# Reading an antibody interface, mutant by mutant

An aspartate on one of the target's helices stands out at this site, ringed by antibody loops. The target is an NADH:ubiquinone oxidoreductase 30kDa subunit domain-containing protein from Eubacteriales, and the binder is an antibody Fv. Every structure and binding effect here is a model prediction, not an experimental finding.

Target: MEPINEIIPIEMDQFLSTVIQFKMDKMRLVQICASRLPAQYELSYCFARELDMWTLRLVVDEDTPVPSITQMYPCAFLQENETAELFGVKIQNIEHDYNSRLYRIDRETPFKEKG

Starting design: VH: EVQLVQSGAEVKKPGESLNISCKASGYNFNRYFIAWVRQLPGKGLEWMGIIFAYLDFKRYSPSFQGQVTISADKSISTAYLQWRSLKASDSAVYYCAREGRFTPALDLWGRGTLVTVSS VL: QSVLTQPPSVSGAPGQRVTISCAGSSSLLGSGNSVYWYQQLPGTAPKLLIYGNNKRHSGVPDRFSGSKSGTSASLAITGLQAEDEADYYCQSVDFSLNGRAVFGTGTKVTVL

Backbone model:
């Protein structure tokens, strides 16, 4: 059988419960990616177990807060802070938030589109 | 057999403490959120908060933050709702309910615990 | 203050169709939010009717249907029966308020 590599589009209200189930299934977090859409962000949370991969994909309006997953995946704190600092995505309850100062940036949100 | 069994009705006085319980049976308690829902007499449903017992992950409605404590004992598949000091305005029916594994839908409900707080 | 607004009551004769609206802000009913519907018969706990906007929970008759459009959602009951007399609540999650769930104000359905 070929390894699974699956993109799972998900609604925001299913996000935390799905991440918790992945934690319970012993998946590891590989990466958090963001990309800019018109007035929105596409967020991708890539998880793996052995050779299988699942990517949870959210599309959120630019002002919609996204819950932090650091309570389940402490390793995510750097990637969440990077996403918030570089794109301006509002991520709530980050365990190790550095007030968007994780990287030395002259502008606070260099990738956020201004209205 | 899949059910949530809530502790019995309580009659209390203002200022007293209270702990009501919600015991899950017939399913894997560690895989599901438990929500608490208040219903004041003659009123609608109010979401109070949730717990994922295995990870001790909790969220409260802002209206209830600091007013109650949600907890669980995963070894006996039981969630709790606790008050340090009851008020007469806490008189209500309190439901526990299970969220689905991948959805906030409350697909399993306890029968409710009637709490009466009067002097 | 996040509110899902429902009419306080609706009524219909047996066999008729009734609808229950659920209206709220975009933080409750916008993209990324689903609407859930519950029935509470007198003196009993609520039970799930509709999840994911329009999907019936197991055992729910097909005369119950849900829909969502814009910042409004609707529950329809066709072929109204006496046992449908109950309170009905919509629900969603408000991400502007730290992801808290919100129930609608509730609608009493009366069968005439």
């Amino acid at each position: 059988m070929e390894p699974i590599n699956e993109i799972i589009p998900i609604e925001m209200d299913q996000f935390l419960s799905t991440v918790i189930q992945f934690k319970m299934d012993k998946m590891r977090l590989v990466q958090i990616c963001a990309s800019r859409l018109p007035a929105q962000y596409e967020l991708s949370y890539c998880f793996a177990r052995e050779l299988d991969m699942w990517t949870l994909r959210l599309v959120v309006d630019e002002d919609t807060p996204v819950p932090s997953i650091t309570q389940m995946y402490p390793c995510a704190f750097l990637q969440e802070n990077e996403t918030a600092e570089l794109f301006g995505v509002k991520i709530q309850n980050i365990e190790h938030d550095y007030n968007s100062r994780l990287y030395r940036i002259d502008r606070e949100t260099p990738f956020k589109e201004k209205g | 057999e899949v059910q949530l069994v809530q502790s019995g009705a309580e009659v209390k006085k203002p200022g007293e403490s209270l702990n009501i319980s919600c015991k899950a049976s017939g399913y894997n308690f560690n895989r599901y959120f438990i929500a608490w829902v208040r219903q004041l007499p003659g009123k609608g449903l109010e979401w109070m908060g949730i717990i994922f017992a295995y990870l001790d992950f909790k969220r409260y409605s802002p209206s209830f933050q600091g007013q109650v404590t949600i907890s669980a004992d995963k070894s006996i598949s039981t969630a709790y709702l606790q008050w340090r000091s009851l008020k007469a305005s806490d008189s209500a029916v309190y439901y526990c309910a299970r969220e689905g594994r991948f959805t906030p839908a409350l697909d399993l409900w306890g029968r409710g615990t009637l709490v009466t707080v009067s002097s | 203050q996040s509110v899902l607004t429902q009419p306080p009551s609706v009524s219909g004769a047996p066999g008729q169709r009734v609808t229950i609206s659920c209206a709220g802000s975009s933080s409750l009913l916008g993209s990324g939010n689903s609407v859930y519907w519950y029935q509470q018969l007198p003196g009993t706990a609520p039970k799930l009717l509709i999840y994911g906007n329009n999907k019936r929970h197991s055992g729910v008759p097909d005369r119950f249907s849900g829909s969502k459009s814009g910042t409004s959602a609707s529950l329809a009951i066709t072929g109204l029966q006496a046992e449908d007399e109950a309170d009905y609540y919509c629900q969603s999650v408000d991400f502007s308020l730290n992801g808290r769930a919100v129930f609608g104000t509730g609608t009493k359905v009366t069968v005439l």

Numbering is sequential along each chain. The aspartate is target D13, and target I20, Q21 and M24 face the heavy chain. Each mutant is compared with the working design, the best one so far.

## Heavy T103S

Q: Heavy T103, in CDR-H3, only grazes target S17. What would you predict for target engagement after T103S?

A: Probably no change, so the working design stays. Serine brushes target D13 and S17, and the lost methyl group seems to contribute little.

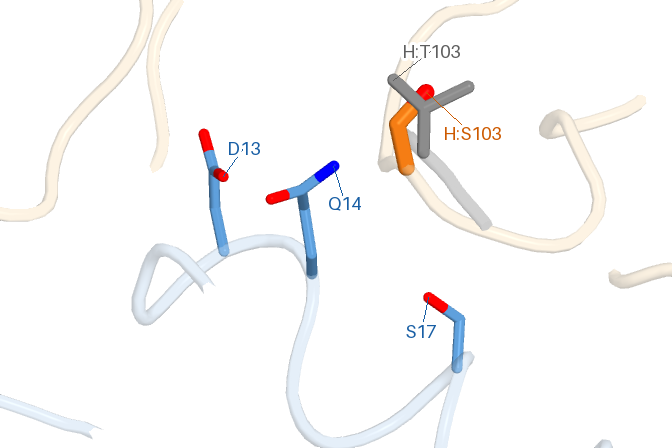
Heavy T103S near target D13, Q14 and S17, with the old side chain gray, the new one orange and target residues blue. Throughout, dashed lines are the polar contacts of just the one model drawn; only those that persist from model to model count as bonds in the text.

## Heavy F33M/D56L and light G99S

Q: Heavy F33 rests against target S17 and I20, heavy D56 skims target Q71, and light G99 has no lasting contact. Does this mutant gain or lose predicted affinity?

A: It loses predicted affinity and is dropped. Methionine keeps the same partners, leucine still skims Q71, and serine grazes target P67 and Q92. These contacts do not explain the loss.

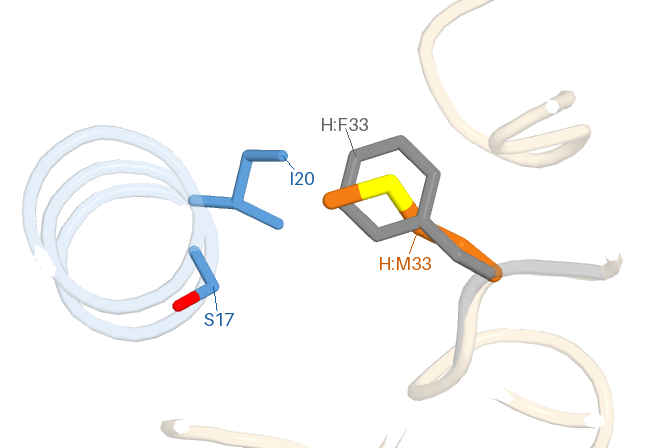
Heavy F33M beside target S17 and I20, with the old binder laid onto the new pose.

## Heavy R31M and light S31Y/F95Y

Q: Heavy R31 hydrogen-bonds to target Q21, lies against M24 and forms a salt bridge with D25. Light S31 brushes target Q40 and D61, while light F95 covers target M12, D13 and T64. Would these replacements make a better binder?

A: Probably not; predicted binding is far worse, and the mutant is discarded. It cannot be placed reliably on the target. Methionine cannot form the salt bridge, but either bulkier tyrosine could also be responsible.

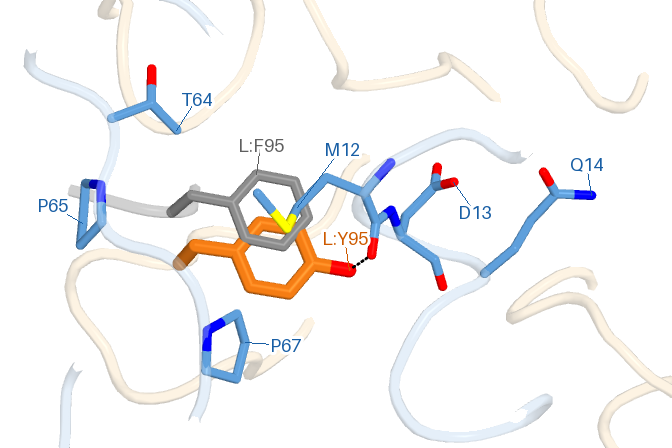
Light F95Y among target M12, D13, Q14, T64, P65 and P67.

## Light N98S

Q: Light N98, in CDR-L3, hydrogen-bonds to target N93. Is complex formation favored or disfavored by N98S?

A: Neither, as predicted, and the asparagine stays. The shorter serine loses the bond and only grazes target Q92, suggesting that this bond is worth little.

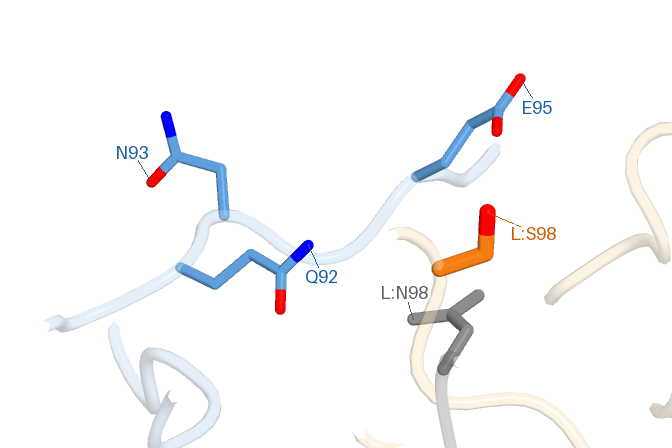
Light N98S near target Q92, N93 and E95.

## Heavy F33E/F52H/F57Y

Q: All three phenylalanines meet target I20. Heavy F33 also reaches target S17, heavy F52 target M24, and heavy F57 target L16, Q71 and M72. What would you expect these replacements to do to binding strength?

A: They are predicted to weaken it, and none is kept. Glutamate scarcely reaches I20, histidine keeps its partners, and tyrosine loses L16. More polar side chains probably suit this greasy patch poorly, though their separate effects are unknown.

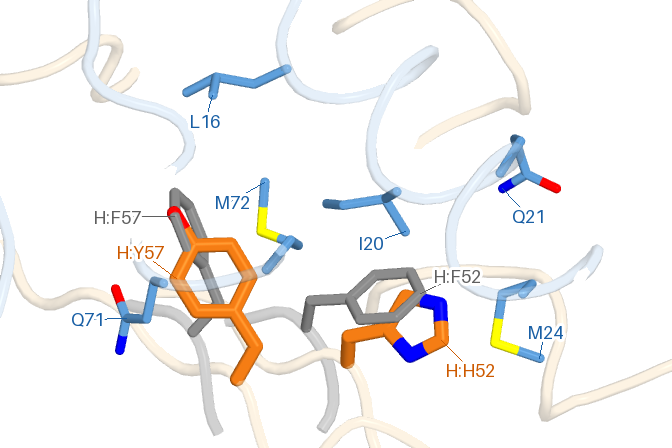
Heavy F57Y and F52H by target L16, I20, Q21, M24, Q71 and M72.

## Heavy F102P and light G32L/G99P

Q: Heavy F102 lies against target T18 and Q21 and makes a backbone hydrogen bond to Q14. Light G32 bonds through backbone to target E11 and M12, while light G99 has no stable partner. Can you predict the consequence for engagement?

A: Probably much weaker engagement, so the working design stands. No dependable pose emerges. Proline removes an aromatic ring and a backbone NH, and replacing either glycine may distort its loop.

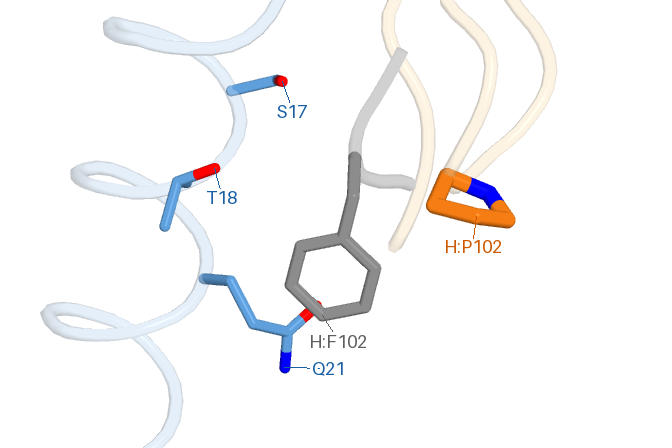
Heavy F102P near target S17, T18 and Q21.

## Light S34D

Q: Light S34, in CDR-L1, makes a backbone hydrogen bond to target D13. Is affinity gained or lost with S34D?

A: Predicted affinity is lost, and the serine stays. That bond survives, but the new carboxylate sits close to target E11 and D13, and heavy F102 loses its bond to target Q14. Repulsion between like charges is the likely cause.

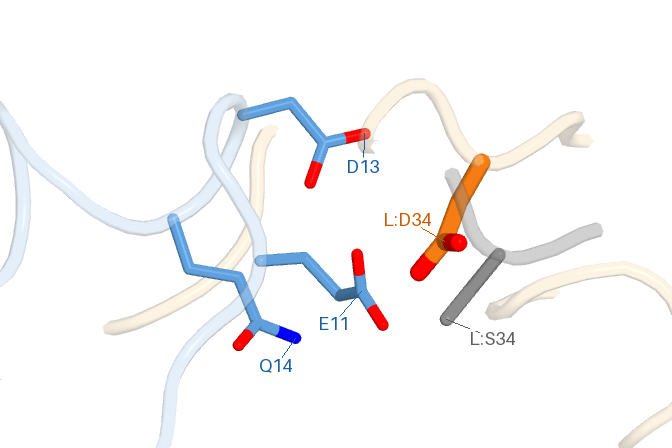
Light S34D beside target E11, D13 and Q14.

## Heavy L55V/P104R and light N98S

Q: Heavy L55 leans on target I20, heavy P104 sits against target D13, and light N98 bonds to target N93. Would this combination improve the binder?

A: Probably not; it looks far worse and is set aside. Its position on the target is uncertain. Since N98S alone changes little, suspicion falls on the shorter valine or on the arginine, whose bulk may outweigh any attraction to D13.

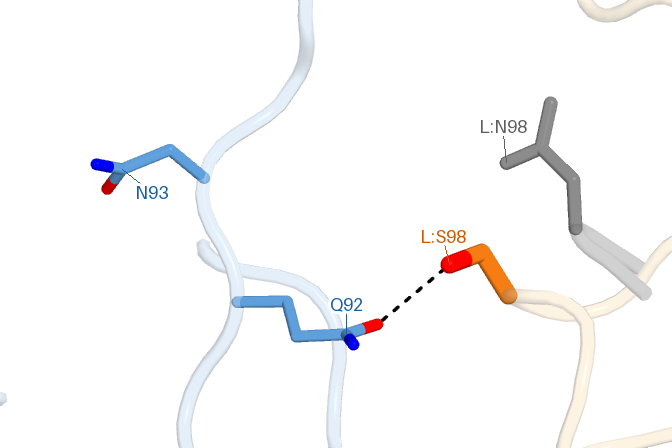
Light N98S near target Q92 and N93.

## Heavy F33M/Y54T and light G32L

Q: Heavy F33 contacts target S17 and I20, heavy Y54 rests on target M24, and light G32 bonds to target E11 and M12. Do these replacements favor or disfavor the complex?

A: They strongly disfavor it in the prediction and are dropped. No trustworthy pose is found. Both mutants carrying G32L fare very badly, hinting that this close backbone approach needs glycine, but neither isolates it.

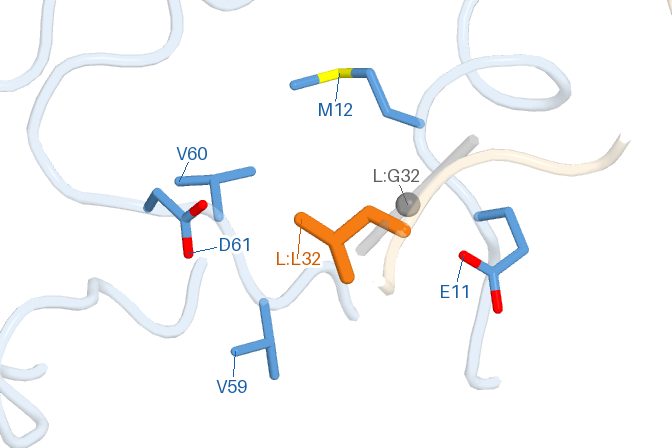
Light G32L near target E11, M12, V59, V60 and D61, with the mutant laid onto the earlier design's pose.

## Heavy F102Y and light N33T/L97V

Q: Heavy F102 meets target Q14, T18 and Q21, light N33 grazes target E11 and D13, and light L97 has no consistent contact. What, if anything, should happen to binding strength?

A: It is predicted to rise, and this mutant becomes the working design. The new residues keep the old contacts, while heavy F33 loses target S17 and heavy R101 loses a hydrogen bond to target Q21. The contacts do not account for the gain, and no single replacement can claim it.

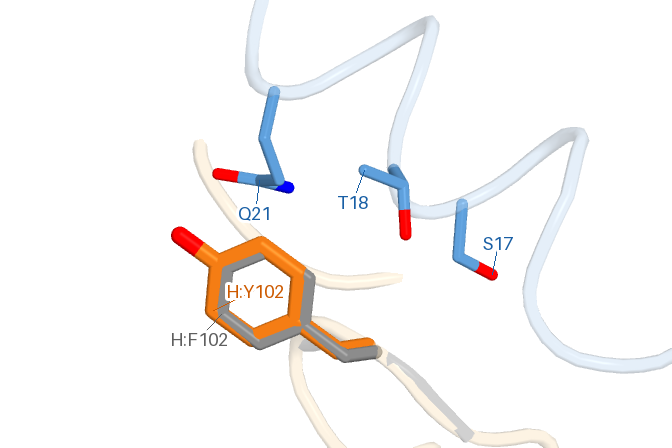
Heavy F102Y by target S17, T18 and Q21, with the old binder laid onto the new pose.

## Heavy K58T/R59S and light T33V

Q: Heavy K58 has no regular partner, heavy R59 lies along target I94 and H96, and light T33 brushes target E11 and D13. What do you predict for engagement?

A: Probably weaker engagement, so the working design is unchanged. Neither new heavy residue holds a contact, and valine grazes only D13. Losing the arginine's reach is a plausible cause, as is removing positive charge near an acidic target.

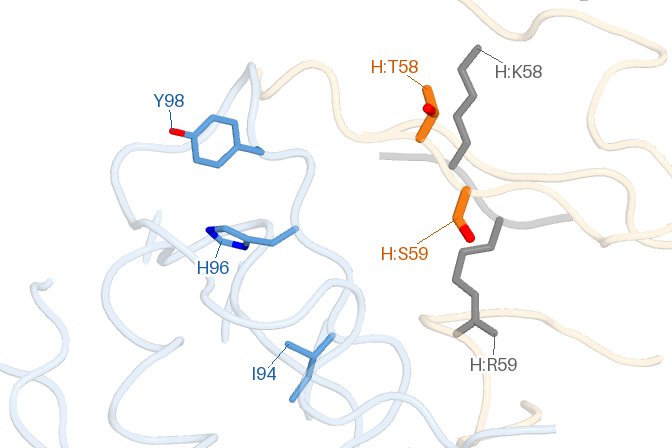
Heavy K58T/R59S with target I94, H96 and Y98.

## Heavy N30D/F52Y/R101L

Q: Heavy N30 skims target M24, heavy F52 covers target I20 and M24, and heavy R101 rests against target Q21. Does affinity rise or fall?

A: Predicted affinity falls sharply, and the mutant is discarded. It has no reliable pose to inspect. An added acid, a hydroxyl on the nonpolar patch or the lost arginine could each contribute.

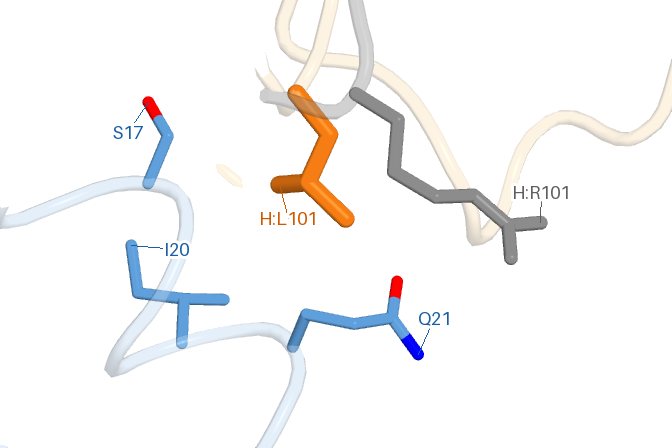
Heavy R101L near target S17, I20 and Q21.

## Heavy Y54G

Q: Heavy Y54, in CDR-H2, lays its ring against target M24. Would glycine make the binder better?

A: Probably, yes, and the prediction makes this the working design. Glycine hardly touches M24, but heavy L55 now reaches target K23 and heavy R59 hydrogen-bonds to target Q71. Glycine's flexibility may let the loop settle differently. The earlier threonine lacks that freedom, although its companion replacements obscure its effect.

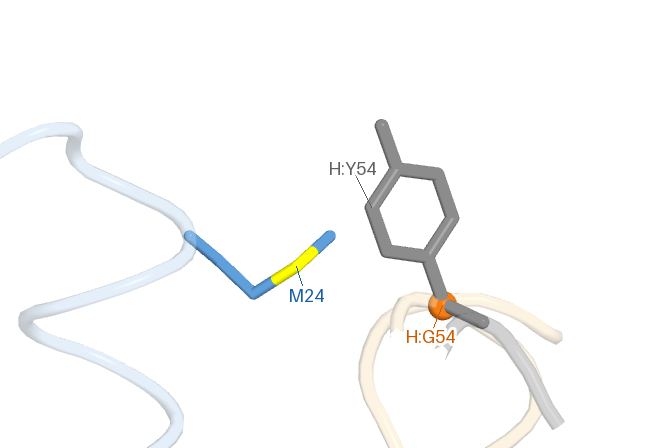
Heavy Y54G beside target M24.

## Heavy F33Y

Q: Heavy F33, in CDR-H1, now sits against target I20. Is complex formation favored or disfavored by F33Y?

A: It is predicted to be strongly disfavored, so phenylalanine stays. Tyrosine still meets I20, and light N98 loses its bond to target N93, which seems too little to explain the drop. The hydroxyl may be hard to accommodate. Methionine and glutamate here also appear only in poorer mutants, consistent with a spot fitted to phenylalanine.

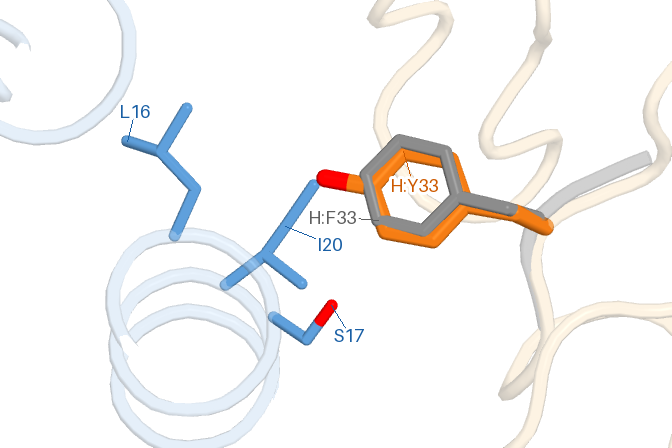
Heavy F33Y by target L16, S17 and I20.

## What this target wants

The best design carries heavy Y54G/F102Y and light N33T/L97V. It is predicted to bind better than the start, with moderate confidence in the interface.

Final design: VH: EVQLVQSGAEVKKPGESLNISCKASGYNFNRYFIAWVRQLPGKGLEWMGIIFAGLDFKRYSPSFQGQVTISADKSISTAYLQWRSLKASDSAVYYCAREGRYTPALDLWGRGTLVTVSS VL: QSVLTQPPSVSGAPGQRVTISCAGSSSLLGSGTSVYWYQQLPGTAPKLLIYGNNKRHSGVPDRFSGSKSGTSASLAITGLQAEDEADYYCQSVDFSVNGRAVFGTGTKVTVL

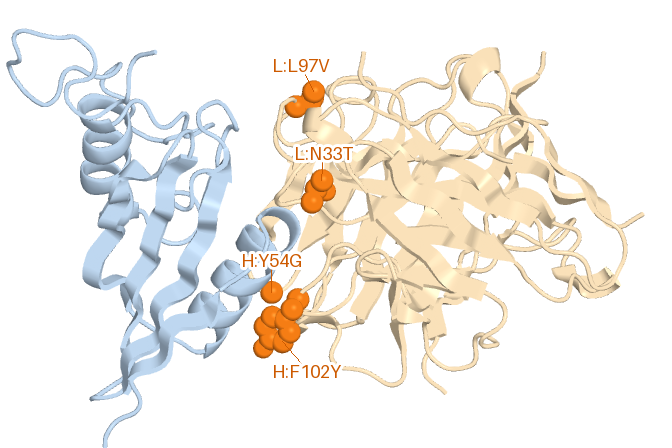
The whole final complex, with the target pale blue, the binder pale orange and side chains that differ from the start as orange spheres.

The predictions favor nonpolar side chains around target I20 and M24: heavy F33, F52, L55 and F57, with glycine at heavy 54. They favor an aromatic ring at heavy 102 against target T18 and Q21, and retain long, positive side chains at heavy R31, R59 and R101, which bond to target D25, Q71 and Q21 respectively.

Around target D13, the favored design is uncharged and close-fitting: light G32, S34 and Y36 supply hydrogen bonds, while light V93, light F95 and heavy P104 supply nonpolar contact. Heavy 103 and light 98 each tolerate serine.

The clearest predicted things to avoid are aspartate at light 34 and tyrosine at heavy 33. Bulk at light 32 and polar groups around target I20 also look unfavorable, though that evidence comes largely from combined replacements.